The target was a bacterial GMP synthase, the enzyme that makes GMP from XMP, and the sequence used may cover just one domain. The site lay near its N-terminus, on a helical stretch and the neighbouring loops and strands.

Target sequence: MRIGILQCDHVRTELQPKFGDYPQMFATMIHNQNPQHDLLNFAACDSELPDQTDLCEAYILTGSASSVYEDLQWIRDLESFVRSLHQQLIPTVGICFGHQLLAKALGGETMKSPKGWGVGIANHRVVANQDWMVPQVNEAKVLVSHQDQVTKLPAQARRILESEFCPNAMFQLGEHIIGCQGHPEFVPEYSHALMEMRKGRMPENVRQAGIDSLTKNTELGPLPLWIENFLKSHQKS

Starting nanobody: QVQLQESGGGLVQAGGSLRLSCAVSGITVSTAILYWYRQAPGKQRELVAIIFIGGQPNYADSAKGRFTISRDNTKNTVYLQMDNLKPEDTAVYYCNALGGTGNYWGQGTQVTVSS

A model of the two together, with the target as the first chain:
Amino acid sequence: MRIGILQCDHVRTELQPKFGDYPQMFATMIHNQNPQHDLLNFAACDSELPDQTDLCEAYILTGSASSVYEDLQWIRDLESFVRSLHQQLIPTVGICFGHQLLAKALGGETMKSPKGWGVGIANHRVVANQDWMVPQVNEAKVLVSHQDQVTKLPAQARRILESEFCPNAMFQLGEHIIGCQGHPEFVPEYSHALMEMRKGRMPENVRQAGIDSLTKNTELGPLPLWIENFLKSHQKS
Amino acid sequence: QVQLQESGGGLVQAGGSLRLSCAVSGITVSTAILYWYRQAPGKQRELVAIIFIGGQPNYADSAKGRFTISRDNTKNTVYLQMDNLKPEDTAVYYCNALGGTGNYWGQGTQVTVSS
């Protein structure tokens, strides 16, 4: 399957030598599950979008330090592109910022959360099962790093994952759109590095709890495989 | 400028072995995902092997168990060890690097496996 990565930011230059930029993180997640996917990168944050929506068979939106409600031209252009993807029923996956942008562009709401930062490993209840959610689990642990949350889902969207901290942690709209607040493309070492760089930007107890959550005994949920199964379910022979 | 230079191709009898090398300049191989692709005449380019930034490999089904991808960070070089070669492995082999936001390709090296 040809998949377009809509890059919405860059990994900090100090971290790129060890962890790569978003294209490498997403390629690692995707190709570890299925090395047959053909990946094209579009730096949406630098105003690069495909000329036509059907250039790729599916799209994935990355995270960003930007907020979806900022008055930036590249965000408005990306919202318009996402609405066209939805109109044409093109499979689309949104991660973190991308999850929030999908929700906002399609009739939902995203806001800075009064609950503050979500960091480290967060546990979620599965509240709806879809055919692509194999293996089936009752709970899923995901690495998270966000201040904003989706506060209202688009009409007809179905909540998939929830927690008390983040009620709309994952959703599906139609058969062709999924959004996830967490980062299946992160590794624990990257999350640790981010929390170290953000010392003083969040309450110390929140930061330290996030760091402490990164234990060797924590198994992350099957979101990379779920995303693969979702994409594969839309693949034409 | 980023440059990828493949070497080590050639003619080999079926059941033989070859080691391909990809010398990389302009980027550091430890900060990129490295791929080997191949293209037989009249066919689409296909993936052979991946080595991720963390050093773990992944393989296409046609290569699994016979081919080994590796890298040497001190020489900034990626390798493809090909064992038990078959006539079906005859192709031009390409090194590919996804580094930063760039996607870089080598010019390819011919591998020909005679029966």

Numbering runs sequentially along each chain, without an antibody scheme. All structures and binding effects described here were computed, not measured.

At the start, the binder's Thr31 lay against target Pro17, Ile33 against Gln24 and Ala27, and Tyr35 hydrogen-bonded to His31. Framework Leu47 met target Pro35, while CDR2 Phe52 and Ile53 rested on the helix. In CDR3, Leu98 and Gly100 made backbone hydrogen bonds with target Gln24. Each step was compared with the reference, the best design up to then.

## Step 1: position 33

Ile33Asn sharply reduced predicted binding. The CDR1 isoleucine had rested on target Gln24 and Ala27, and with asparagine no reliable pose emerged. A polar amide was probably a poor cover for the alanine's methyl group.

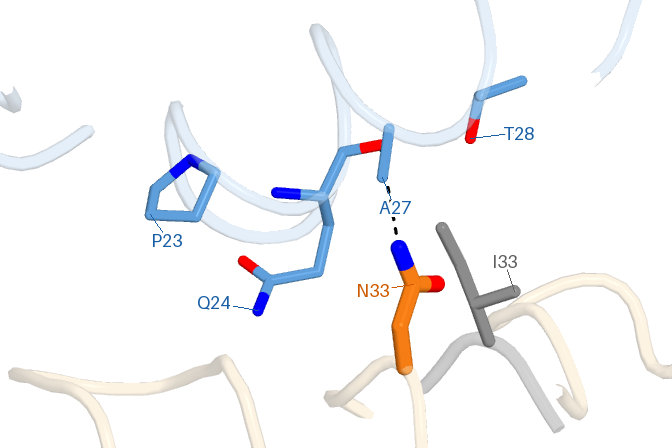
Ile33Asn near target Pro23, Gln24, Ala27 and Thr28, with the old side chain gray, the new one orange and target residues blue. These views use one predicted model apiece and draw its polar contacts as dashes; only those that persist from model to model count as bonds in the text.

## Step 2: positions 30 and 99

Ser30Ile with Gly99Ala left predicted binding essentially unchanged. Before and after, binder position 30 only grazed target Pro17 and position 99 only grazed Gln24, so the extra carbon gained little contact. Neither edit was kept.

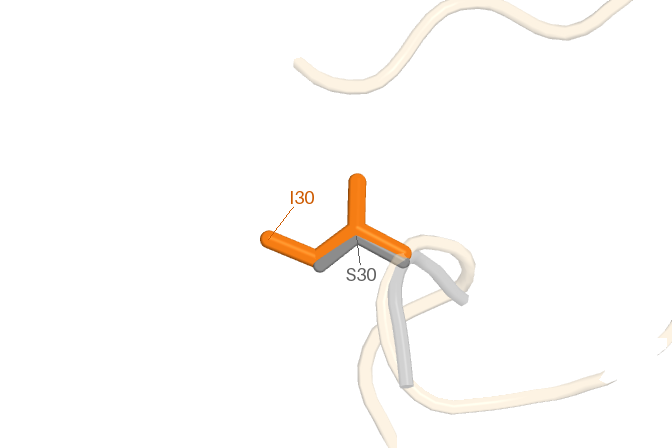
Ser30Ile, with no target residue near enough to draw.

## Step 3: position 101

Thr101Ser improved predicted binding and entered the reference. The CDR3 threonine had brushed target Gln7, His10, Asp21 and Asn41, whereas serine held no consistent contact in this model. Contacts did not explain the gain, though shedding a methyl may have eased the loop's fit.

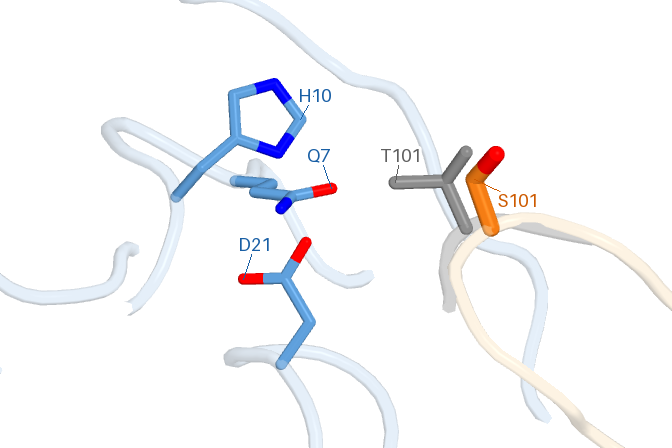
Thr101Ser near target Gln7, His10 and Asp21.

## Step 4: position 52

With Phe52His, predicted binding improved, and the edit was carried forward. Phenylalanine had lain across target Thr28, His31 and Asn32. Histidine engaged only Thr28, but added a hydrogen bond to it. A smaller ring with polar nitrogens seemed to suit this polar stretch of helix better.

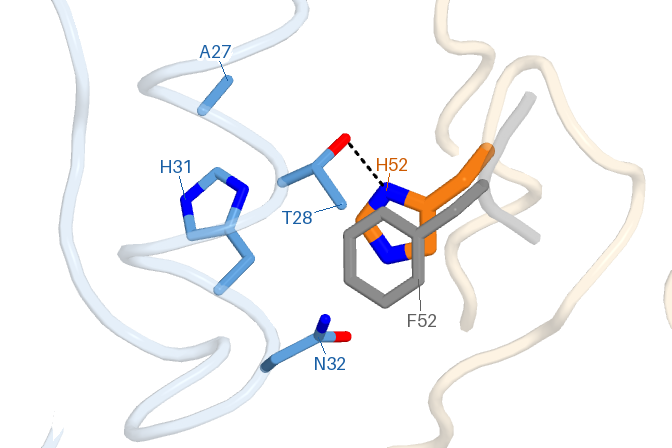
Phe52His beside target Ala27, Thr28, His31 and Asn32.

## Step 5: positions 53 and 102

Ile53Leu and Gly102Lys together improved predicted binding, and both joined the reference. Leucine kept the isoleucine's contact with target Gln24 and also reached Phe19, while binder Leu98 gained packing against Gln24. Position 102 had no lasting target contact as either residue. This step alone could not apportion the credit.

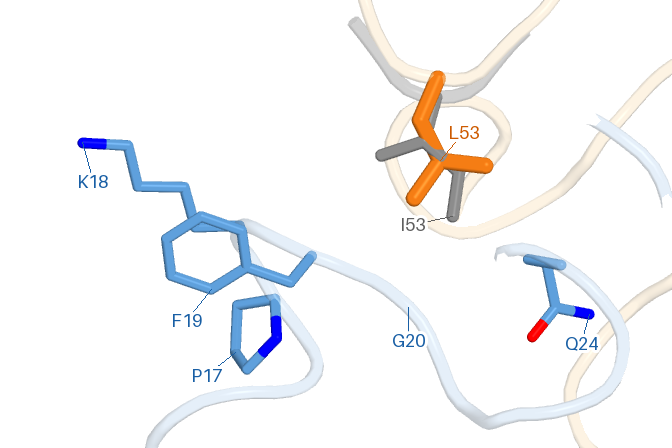
Ile53Leu near target Pro17, Lys18, Phe19, Gly20 and Gln24.

## Step 6: position 98

Predicted binding was greatly reduced by Leu98Ile. Leucine had nestled against target Pro23 and Gln24, with a backbone hydrogen bond to the latter. Isoleucine merely skimmed Gln24, Ala27 and His31, and binder Gly100 lost its bond to Gln24 too. Branching next to the backbone may have displaced CDR3.

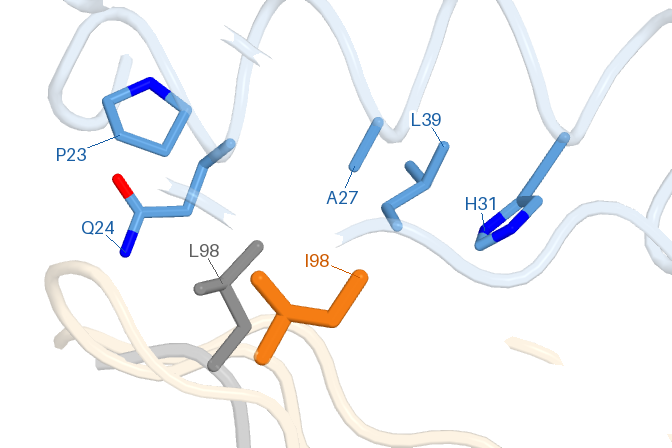
Leu98Ile among target Pro23, Gln24, Ala27, His31 and Leu39.

## Step 7: position 35

Tyr35Leu reduced predicted binding by a wide margin. Tyrosine had both packed against and hydrogen-bonded to target His31, which the shorter leucine, lacking a hydroxyl, hardly reached. The bond from binder Gly100 to target Gln24 also vanished, suggesting that the tyrosine steadied the wider interface.

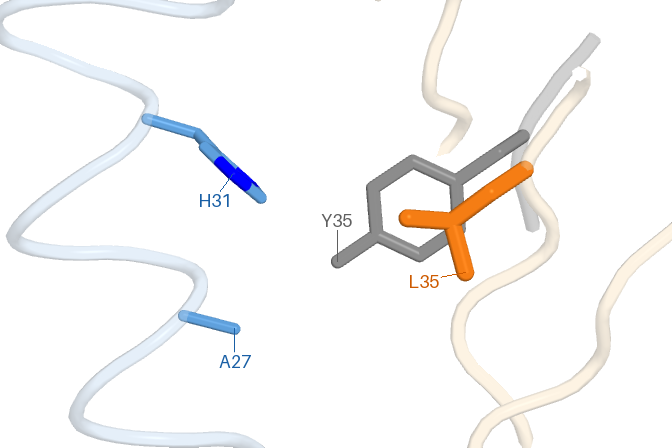
Tyr35Leu facing target Ala27 and His31.

## Step 8: positions 100 and 101

Combining Gly100Ile with Ser101Leu strongly reduced predicted binding. In the reference, Gly100 bonded to target Gln24, and Ser101 by now hydrogen-bonded to Gln7 and, through backbone, to Asn41. The variant had no dependable pose. Two bulky hydrophobic residues plausibly crowded this polar patch, though either might have sufficed.

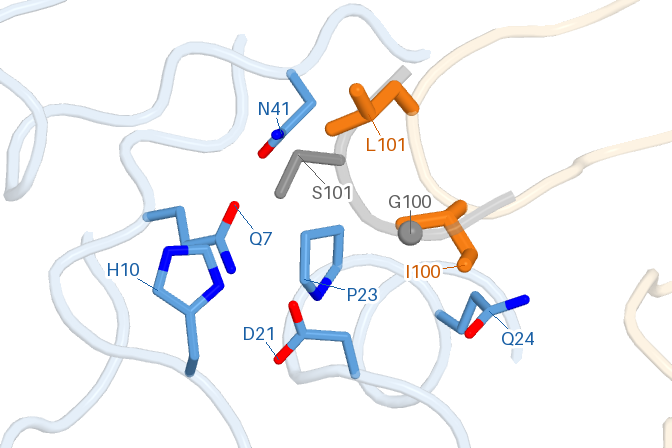
Gly100Ile and Ser101Leu near target Gln7, His10, Asp21, Pro23, Gln24 and Asn41.

## Step 9: position 50

After Ile50Gln, predicted binding was much reduced. Isoleucine had sat against target His31 and Pro35. Glutamine hydrogen-bonded to the side chain and backbone of His31, and binder Asn58 gained a bond to Asn32, but position 50 lost Pro35 and binder Leu53 lost Gln24. The new bonds apparently could not repay the lost packing and the cost of burying an amide.

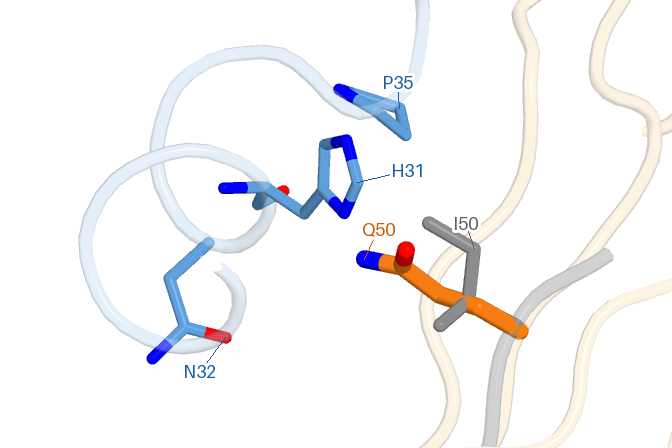
Ile50Gln beside target His31, Asn32 and Pro35.

## Step 10: position 53

The reversion Leu53Ile left predicted binding about the same, and the reference kept leucine. Isoleucine retained target Gln24 but gave up Phe19, so that extra contact seemed to matter little. This pointed to Lys102 as the likelier source of the gain in step 5, for reasons the contacts did not reveal.

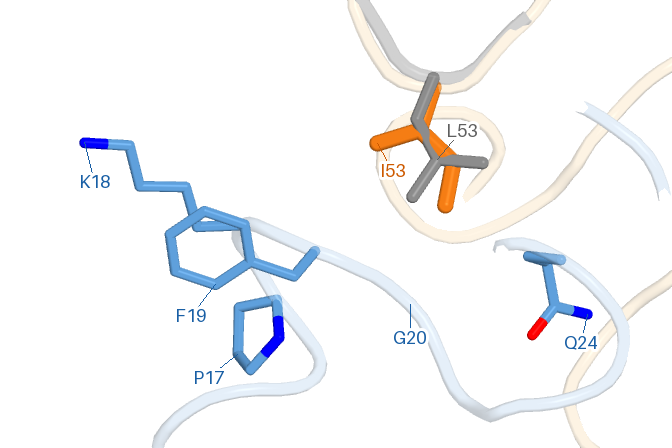
Leu53Ile near target Pro17, Lys18, Phe19, Gly20 and Gln24.

## Step 11: position 58

Asn58Arg reduced predicted binding. Arginine preserved the asparagine's contact with target Pro35, and added packing on Asn32 and a hydrogen bond to its backbone. However, binder Gly100 lost its bond to Gln24. The long side chain may have gained its hold by shifting the nanobody at the expense of CDR3.

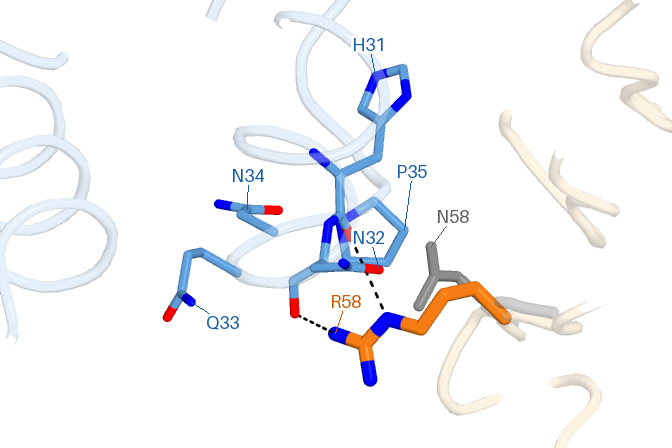
Asn58Arg alongside target His31, Asn32, Gln33, Asn34 and Pro35.

## Step 12: positions 30 and 35

Ser30Arg plus Tyr35Pro left predicted binding severely reduced. Serine had only skirted target Pro17, whereas tyrosine had held His31, and the variant found no convincing pose. Proline was the likelier cause, since it removes the phenol ring and can disrupt a strand, but the edits were not separated.

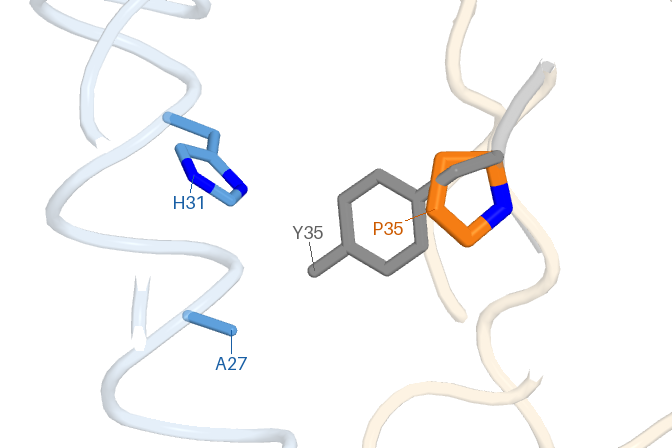
Tyr35Pro near target Ala27 and His31, with the variant laid onto the earlier design's pose.

## Step 13: position 59

Tyr59Gln brought a large reduction in predicted binding. Both residues made only glancing contact with target Pro35, so the interface offered no explanation. The tyrosine may have supported the nanobody's own structure around CDR2.

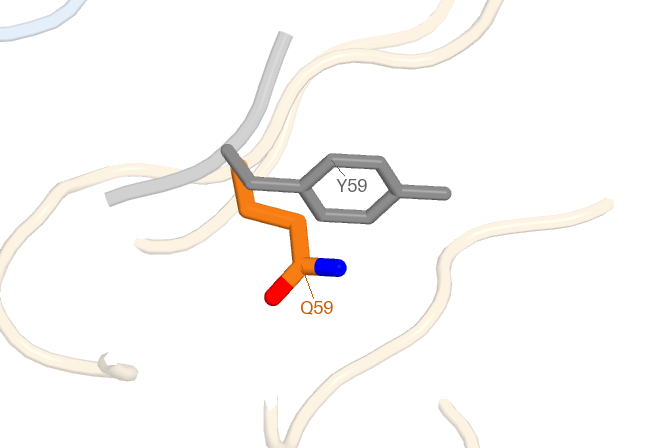
Tyr59Gln, with no target residue within drawing range.

## Step 14: position 99

With Gly99Ala alone, predicted binding was effectively unchanged. Like glycine, alanine scarcely met target Gln24. As in step 2, there seemed to be room for a methyl but no reward for it, and glycine stayed.

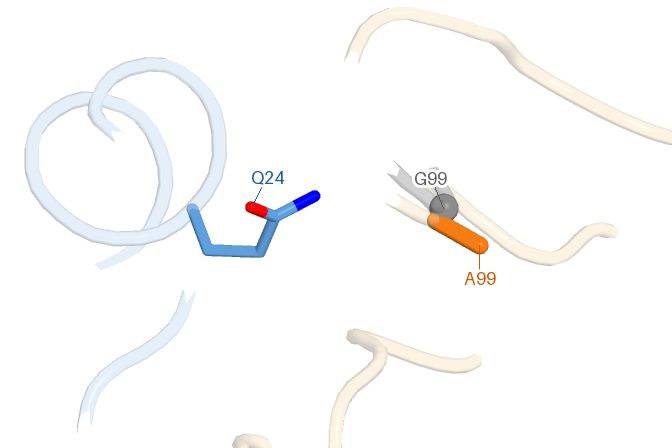
Gly99Ala next to target Gln24.

## Step 15: positions 35 and 101

Pairing Tyr35Arg with Ser101Gly reduced predicted binding steeply. The edits replaced the binder's partners for target His31 and for Gln7 and Asn41, and no trustworthy pose remained. Arginine may have fitted poorly where the ring had been, and glycine lacked serine's hydroxyl, but their shares of the loss were unknown.

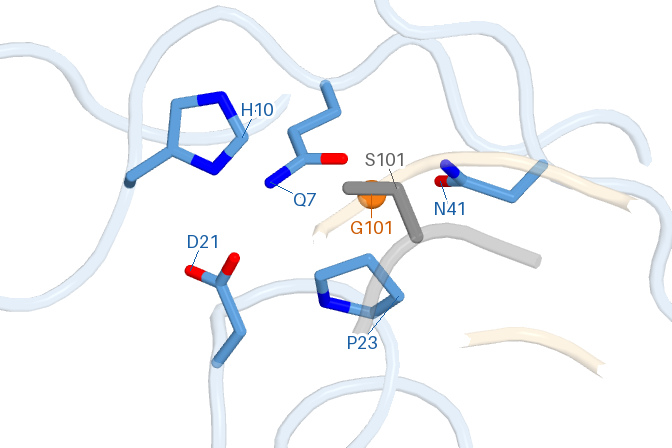
Ser101Gly near target Gln7, His10, Asp21, Pro23 and Asn41.

## Step 16: positions 33 and 100

Under Ile33Val and Gly100Ser, predicted binding was heavily reduced. Valine still touched target Gln24 but no longer reached Ala27, while serine kept the glycine's backbone bond to Gln24. Lost cover over Ala27 would agree with step 1, although strain from replacing glycine was also possible.

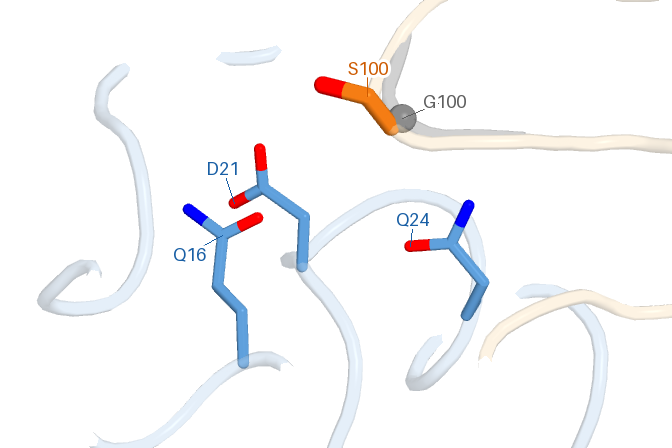
Gly100Ser near target Gln16, Asp21 and Gln24.

## What the predictions favored

The best design overall was the reference from step 5, carrying Phe52His, Ile53Leu, Thr101Ser and Gly102Lys. Its predicted binding was greatly improved over the start, and its interface was modelled with confidence.

Final nanobody: QVQLQESGGGLVQAGGSLRLSCAVSGITVSTAILYWYRQAPGKQRELVAIIHLGGQPNYADSAKGRFTISRDNTKNTVYLQMDNLKPEDTAVYYCNALGGSKNYWGQGTQVTVSS

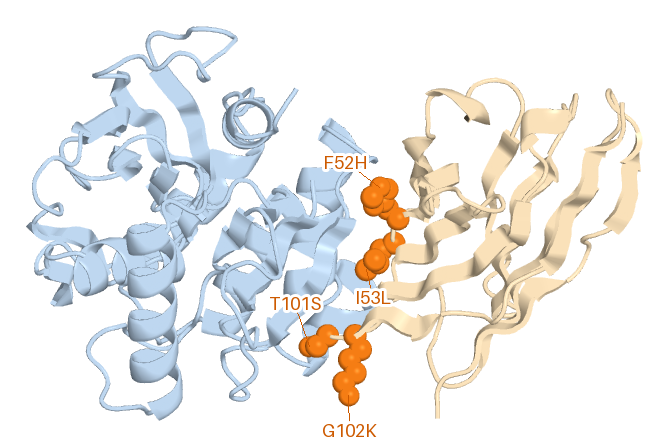
The final complex, with the target pale blue, the binder pale orange and side chains that differ from the start as orange spheres.

The predictions favored a binder anchored on target Gln24 and His31. Around Gln24, that meant Leu98 for packing, backbone hydrogen bonds from Leu98 and Gly100, and Ile33 reaching across to Ala27. At His31, it meant the ring and hydroxyl of Tyr35, with hydrophobic Ile50 bridging to Pro35.

Polar side chains were favored at binder positions 52 and 101, with histidine for target Thr28 and a small serine for Gln7 and Asn41. Position 53 accepted leucine or isoleucine, and positions 30 and 99 tolerated isoleucine and alanine without benefit. Lys102 and Tyr59 appeared worth keeping despite little or no target contact.

The models argued against amides at binder positions 33 and 50, β-branching at 98, arginine at 58, replacing Tyr35 and, less certainly, bulk at 100 and 101. Extra hydrogen bonds did not help predicted binding when they came with lost packing or a weaker hold on target Gln24.